Client: The target is camel F-box only protein 39-like, possibly just one domain of it: MEQSSQSQHLCPHLSSPLALFQKLTFEFNNNHESLDEELHLLILSCRKLFYFKIWAFLDVKFVERILKSQEEGQCALRTLKVRIYTNRCETNEEDRTLREIYRKYRKLIDSELNYFVIAYPMM

The starting minibinder is: GPLAAAALSRLARVMRKDAKKNPKLEEQYKVALVAFVAALFGGSPEDLMKMSFEELDKKFEKIKKEIQ

Co-folded model of the target and the binder:
Amino acid sequence: MEQSSQSQHLCPHLSSPLALFQKLTFEFNNNHESLDEELHLLILSCRKLFYFKIWAFLDVKFVERILKSQEEGQCALRTLKVRIYTNRCETNEEDRTLREIYRKYRKLIDSELNYFVIAYPMM
Amino acid sequence: GPLAAAALSRLARVMRKDAKKNPKLEEQYKVALVAFVAALFGGSPEDLMKMSFEELDKKFEKIKKEIQ
């Protein structure tokens, strides 16, 4: 009885993009094609977006651009989660830069965001 | 605006390229593309979700030409 629902029905609400206008989560291998500016502009263009999670090849300054836009009132995220793929086996420079970015925007981050940003080494 | 349309076009091309290599990601990319198209240009999300990835790409190119 309880399991018959999984075999024969489409679940349109699970695929409804209206729920996703407010939240976006995706991972993709952009094959080292820079999309930082495109993604930044699209985030700003989605005026109802409050949750953004991405796992991609990005420059760490992508995070700073989003934070600056939010400080200037151009977006209103409540959650920002970014996993940055690197081209290297270590992330020391990325980690330093991310710490500097956090320090610069500490008040904004601590008061407005559920914030998780990490650089991920190449496997 | 026209800058957002160009940005979405580039994102869609990269997503399509990656989906060919990793077909399990196609639905995730389609959902994201539908969300951006609906947010930027309107339209029924339910109708957009019924389209194939290729049909969405063609619709987006048509919209882009009409704006530019």

How does it sit?

Consultant: All structures and binding outcomes here are computed estimates, never measured. The binder's first helix lies along target Leu35, Glu38, Leu39 and Leu42, with binder Arg10 forming a salt bridge to that glutamate. Its second helix covers target Phe21 and the strand from Leu24 to Phe28. Each variant's substitutions go into the best binder so far, the incumbent.

Client: Binder Leu8 touches target Leu42, and binder Pro45 touches target Pro17. Is L8T with P45E an upgrade?

Consultant: No, a predicted downgrade. The binder shifts, Thr8 has no steady contact, and Glu45 only grazes target Leu18. Losing leucine's hydrophobic contact may be the cost.

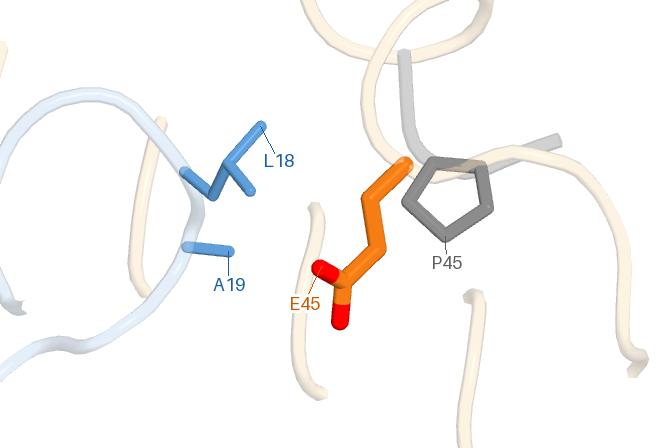
P45E by target Leu18 and Ala19, with old side chains gray, new ones orange and target residues blue. In every panel, a dashed line is a polar contact in that particular model; some don't hold up in repeat predictions, and the text doesn't count them.

Client: Should I prioritize R10Y with A35L? Arg10 has its salt bridge and a hydrogen bond to target Ser34's backbone; Ala35 meets target Phe21.

Consultant: No, predicted binding falls sharply. No reliable pose emerges. Tyrosine cannot replace the charge pairing, and leucine may crowd position 35.

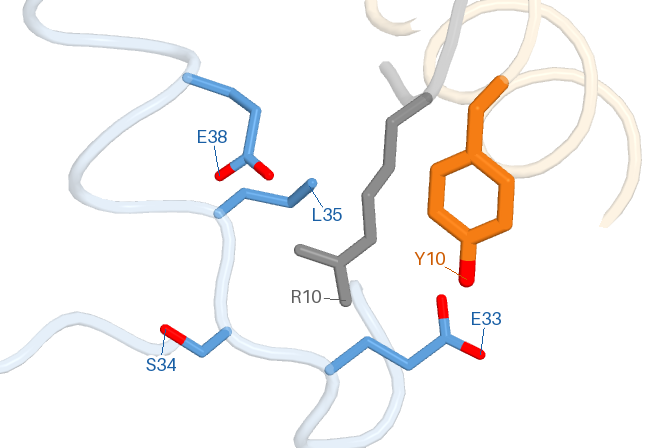
R10Y laid onto the earlier pose, near target Glu33, Ser34, Leu35 and Glu38.

Client: Binder Met15 and Ala32 both contact target Phe26. Would M15A with A32L bind weaker or stronger?

Consultant: Stronger, the predictions say, so it becomes the incumbent. In a shifted pose, Leu32 spans target Phe26 and Phe28, while Ala15 just brushes the latter. Shrinking one side chain may make room for the other to cover both rings.

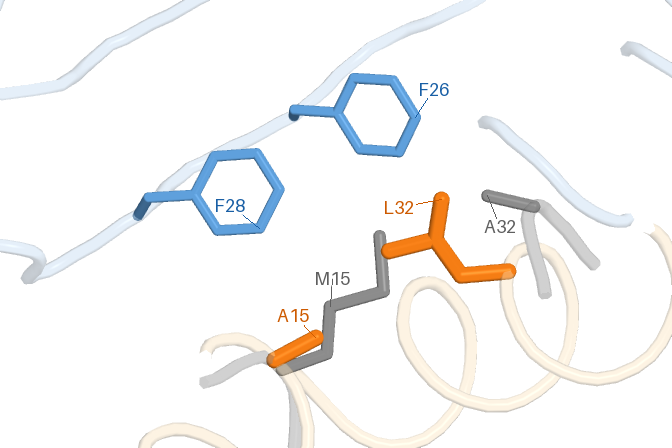
M15A and A32L beside target Phe26 and Phe28.

Client: Pro45 now rests on target Leu20, and binder Glu61 has no steady contact. Does P45E with E61M bind more tightly?

Consultant: Yes, more tightly in the prediction, and both carry forward. The pose adjusts, and Glu45 lies along target Leu18, Ala19 and Leu20, hydrogen bonding to the backbone of the last two. Met61 stays off the interface. Those bonds plausibly help, but P45E lacked them alongside L8T, so context seems to matter.

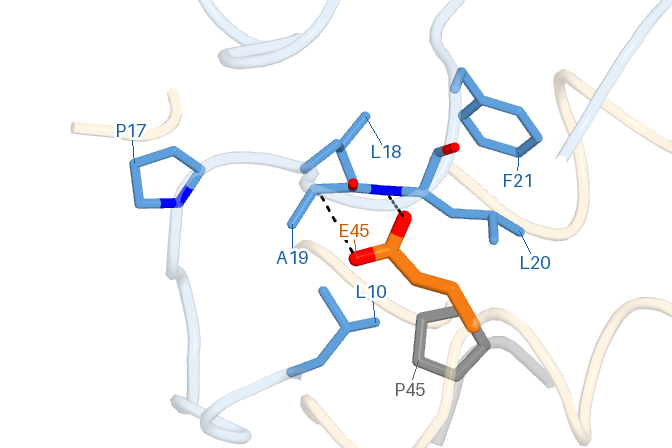
P45E beside the target stretch from Pro17 to Phe21.

Client: Is L32F with M49L an upgrade? Leu32 covers target Phe26 and Phe28, and Met49 touches target Phe21.

Consultant: No, a large predicted downgrade. Phe32 additionally reaches target Leu42, but Leu49 loses contact and Glu45 loses a hydrogen bond. The bigger ring or shorter leucine may unseat the binder.

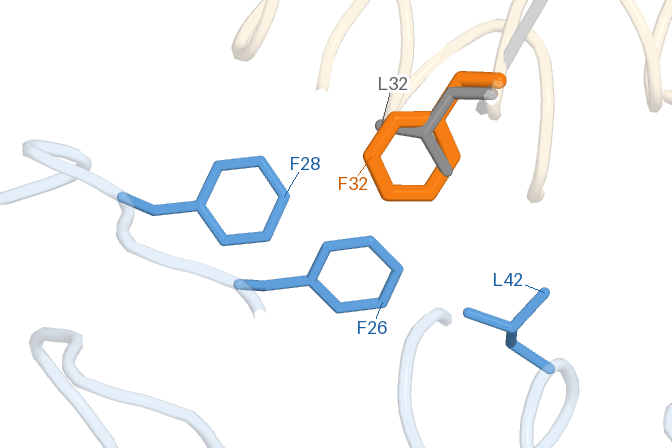
L32F among target Phe26, Phe28 and Leu42.

Client: Gln28 touches target Phe26 and hydrogen bonds to target Glu27's backbone, while Glu45 holds the target's Leu18–Leu20 loop. Should I prioritize Q28L with E45F?

Consultant: No, expected binding drops steeply. The complex has no trustworthy pose, perhaps because neither new side chain can hydrogen bond.

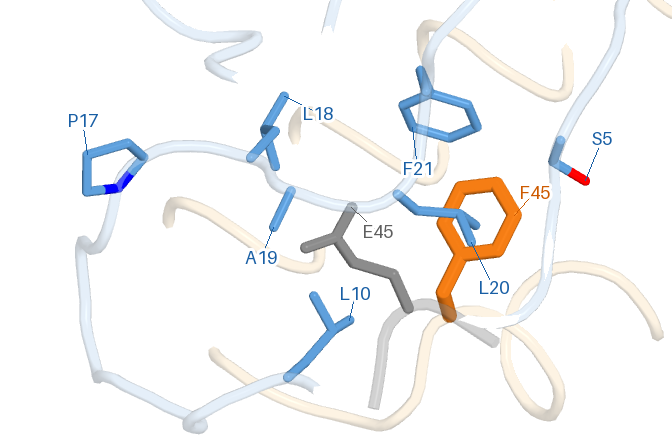
E45F laid onto the earlier pose, near target Pro17 to Phe21.

Client: Pro2 grazes target Ser15, and Leu3 contacts target Leu41. Would P2M with L3E bind weaker or stronger?

Consultant: Probably neither; the predictions are roughly equal, and the incumbent stays. Met2 finds no steady partner, and Glu3 sits near the like-charged target Glu37. This tip of the helix seems tolerant.

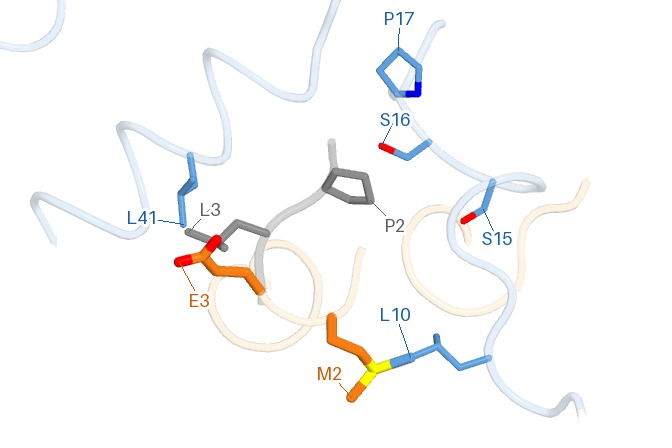
P2M and L3E near target Ser15, Pro17 and Leu41.

Client: Does Q28E with F41L bind more tightly? Gln28 holds target Phe26 and Glu27; binder Phe41 has no steady contact.

Consultant: No, less tightly as modelled. The pose moves, Glu28 touches target Thr25 instead, and Leu41 remains uninvolved. Glutamate lacks glutamine's hydrogen-bond donor, which could explain the lost backbone bond.

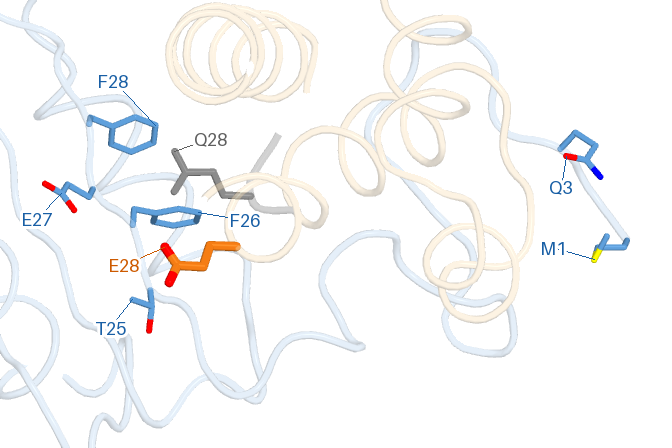
Q28E beside target Thr25 to Phe28.

Client: Binder Gly42 sits in a loop without steady target contact, and Glu45 bonds to target Ala19 and Leu20. Is G42I with E45L an upgrade?

Consultant: No, a computed downgrade. Ile42 gains no contact, and Leu45 only skims target Pro17 and Leu20 as the binder shifts. The missing hydrogen bonds are a likely cause, though replacing glycine could also strain the loop.

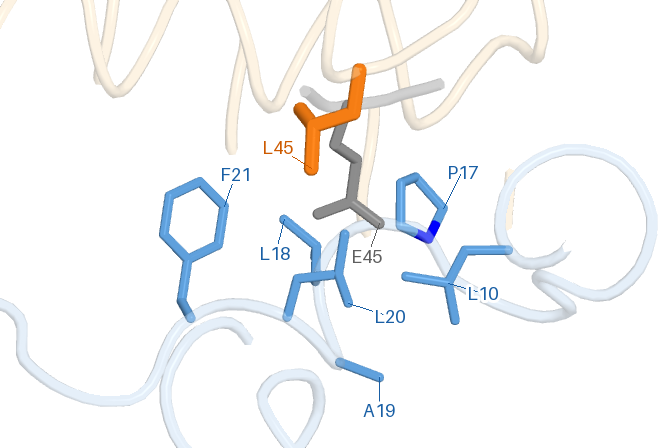
E45L near target Pro17 to Phe21.

Client: Ala15 lightly touches target Phe28, as binder Glu46 does target Leu20. Should I prioritize A15W with E46T?

Consultant: No, predicted binding falls a long way. The placement becomes uncertain; tryptophan may be too large to share the space with binder Leu32.

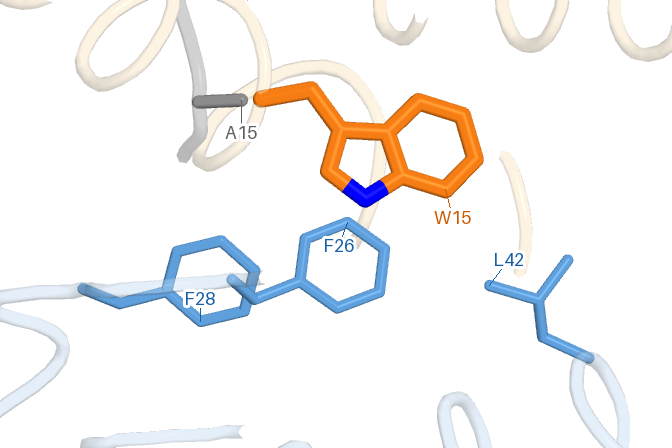
A15W by target Phe26, Phe28 and Leu42.

Client: Neither Lys17 nor Ala39 has a steady target contact in the incumbent. Would K17R with A39V bind weaker or stronger?

Consultant: Stronger, most likely, and that prediction makes it the incumbent. Arg17 forms a salt bridge with target Glu33, which binder Arg10 gives up, and hydrogen bonds to target Asn29's backbone. Val39 reaches target Leu18. The added polar reach and the hydrophobic contact could each contribute.

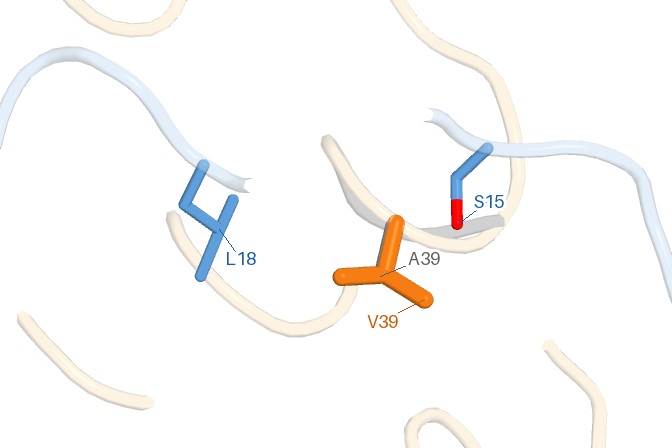
A39V near target Ser15 and Leu18.

Client: Ala35 now lies against target Leu18, and Ile67 has no steady contact. Does A35V with I67F bind more tightly?

Consultant: No, far less tightly by prediction. Val35 meets target Phe21 instead, the pose shifts, and binder Val31 and Met49 lose that ring. Phe67 stays clear. Like the A35L variant, this suggests little room at position 35.

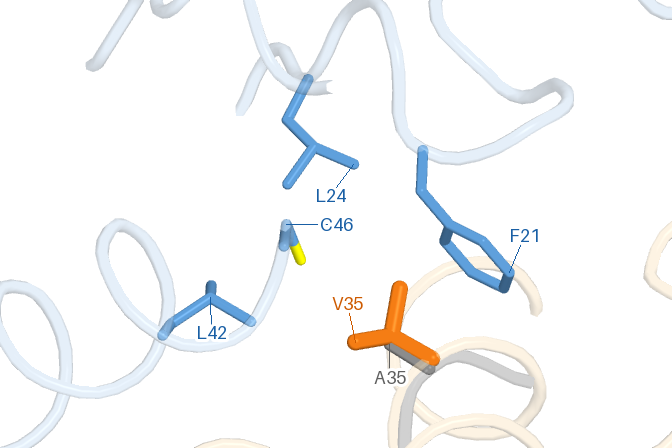
A35V near target Phe21, Leu24, Leu42 and Cys46.

Client: Val31 touches target Phe21, and Leu32 target Phe26 and Phe28. Is V31F with L32F an upgrade?

Consultant: No, a major downgrade in the model. Phe31 adds target Leu24 and Phe26, and Phe32 keeps leucine's partners, but the binder's first helix loses contacts with target Asn29, Leu41 and Leu42. Two bulky rings may prop it away.

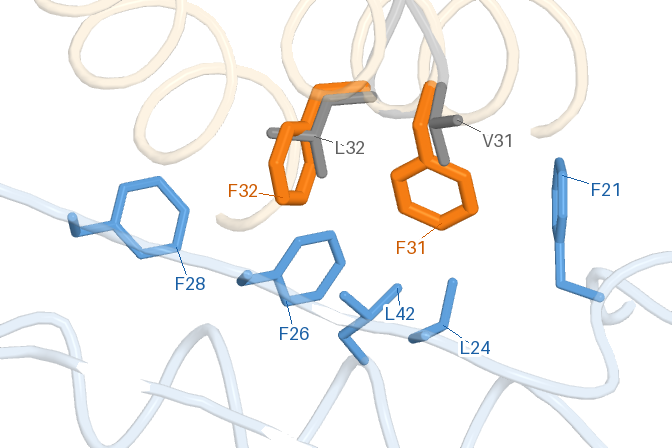
V31F and L32F among target Phe21, Leu24, Phe26, Phe28 and Leu42.

Client: Ala4 brushes target Ser45, and Arg13 has a salt bridge with target Glu33. Should I prioritize A4L with R13T?

Consultant: Yes, predicted binding rises, making this the incumbent. Leu4 settles against target Leu41 and Ser45. Thr13 loses contact and binder Arg17 drops its backbone bond, but Arg17 still pairs with target Glu33. The new hydrophobic contact probably outweighs the losses.

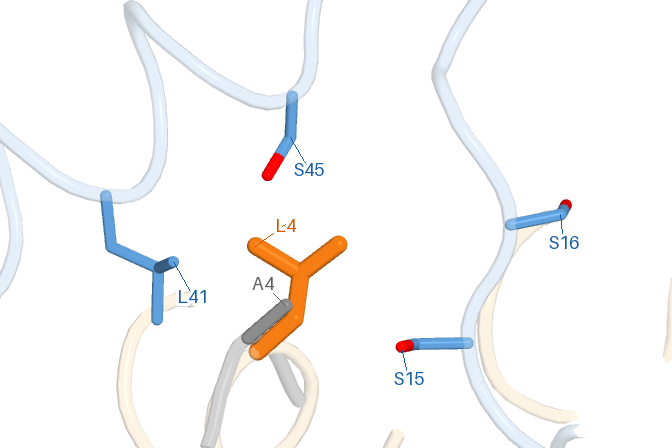
A4L beside target Leu41 and Ser45.

Client: Leu8 now only skims target Leu42, while Glu45 grips target Leu18 to Leu20. Would L8M with E45K bind weaker or stronger?

Consultant: Much weaker, the model suggests. Met8 sits more firmly on target Leu42, but Lys45 retains only target Leu20, without hydrogen bonds. Lysine's side chain cannot accept bonds from backbone amides, a plausible reason.

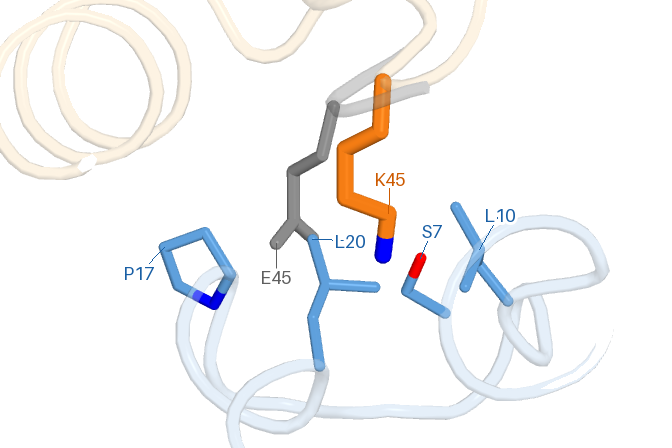
E45K near target Pro17 and Leu20.

Client: Asp18 hydrogen bonds to target Asn29's backbone, and Val31 touches target Phe21. Does D18F with V31F bind more tightly?

Consultant: No, it is expected to bind less tightly. Both rings keep the old partners, but the hydrogen bond disappears and binder Leu32 loses target Phe28. The lost bond or the added bulk could be responsible.

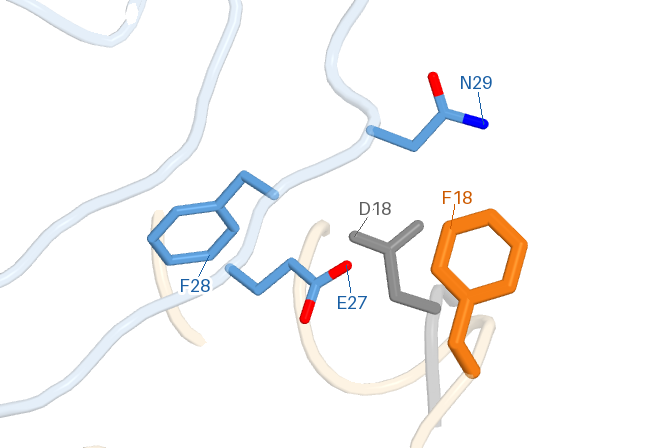
D18F beside target Glu27, Phe28 and Asn29.

Client: Gln28 still holds target Phe26 and Glu27, and Met49 target Phe21. Is Q28R with M49L an upgrade?

Consultant: No, a predicted downgrade. Arg28 moves to target Thr25 without the backbone bond, Leu49 only grazes target Leu20, and binder Glu45 loses its bond to target Ala19. Glutamine's amide and methionine's reach both seem hard to replace.

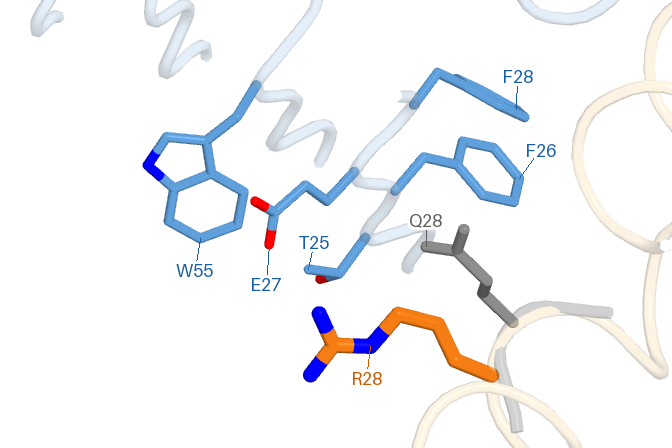
Q28R near target Thr25 to Phe28 and Trp55.

Client: Which design comes out best?

Consultant: The one carrying A4L, R13T, M15A, K17R, A32L, A39V, P45E and E61M. It has a confidently modelled interface and is predicted to bind far better than the start: GPLLAAALSRLATVARRDAKKNPKLEEQYKVLLVAFVAVLFGGSEEDLMKMSFEELDKKFMKIKKEIQ

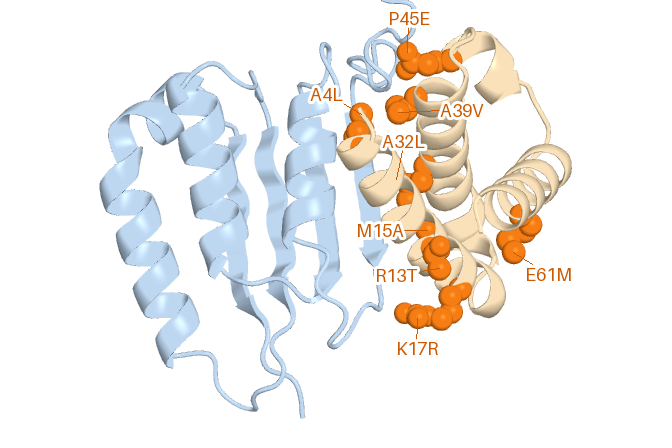
The final complex, with the target pale blue, the binder pale orange and changed side chains as orange spheres.

Client: What does this target want from a binder?

Consultant: Substitutions came in pairs, so individual credit is inferred. The predictions favor moderately sized hydrophobic side chains: binder Leu32 across target Phe26 and Phe28, Val31, Val34 and Met49 around target Phe21, Val39 on target Leu18, and Leu4 and Leu11 along the target helix bearing Leu41 and Leu42.

They also favor specific polar partners: binder Arg10 and Arg17 for target Glu38 and Glu33, and binder Asp18, Gln28 and Glu45 for exposed target backbone at Asn29, Glu27 and Ala19–Leu20, respectively.

They favor keeping alanine at binder positions 15 and 35, and avoiding phenylalanine at 31 and 32, leucine at 49, and replacements that remove the backbone hydrogen bonds at 18, 28 or 45.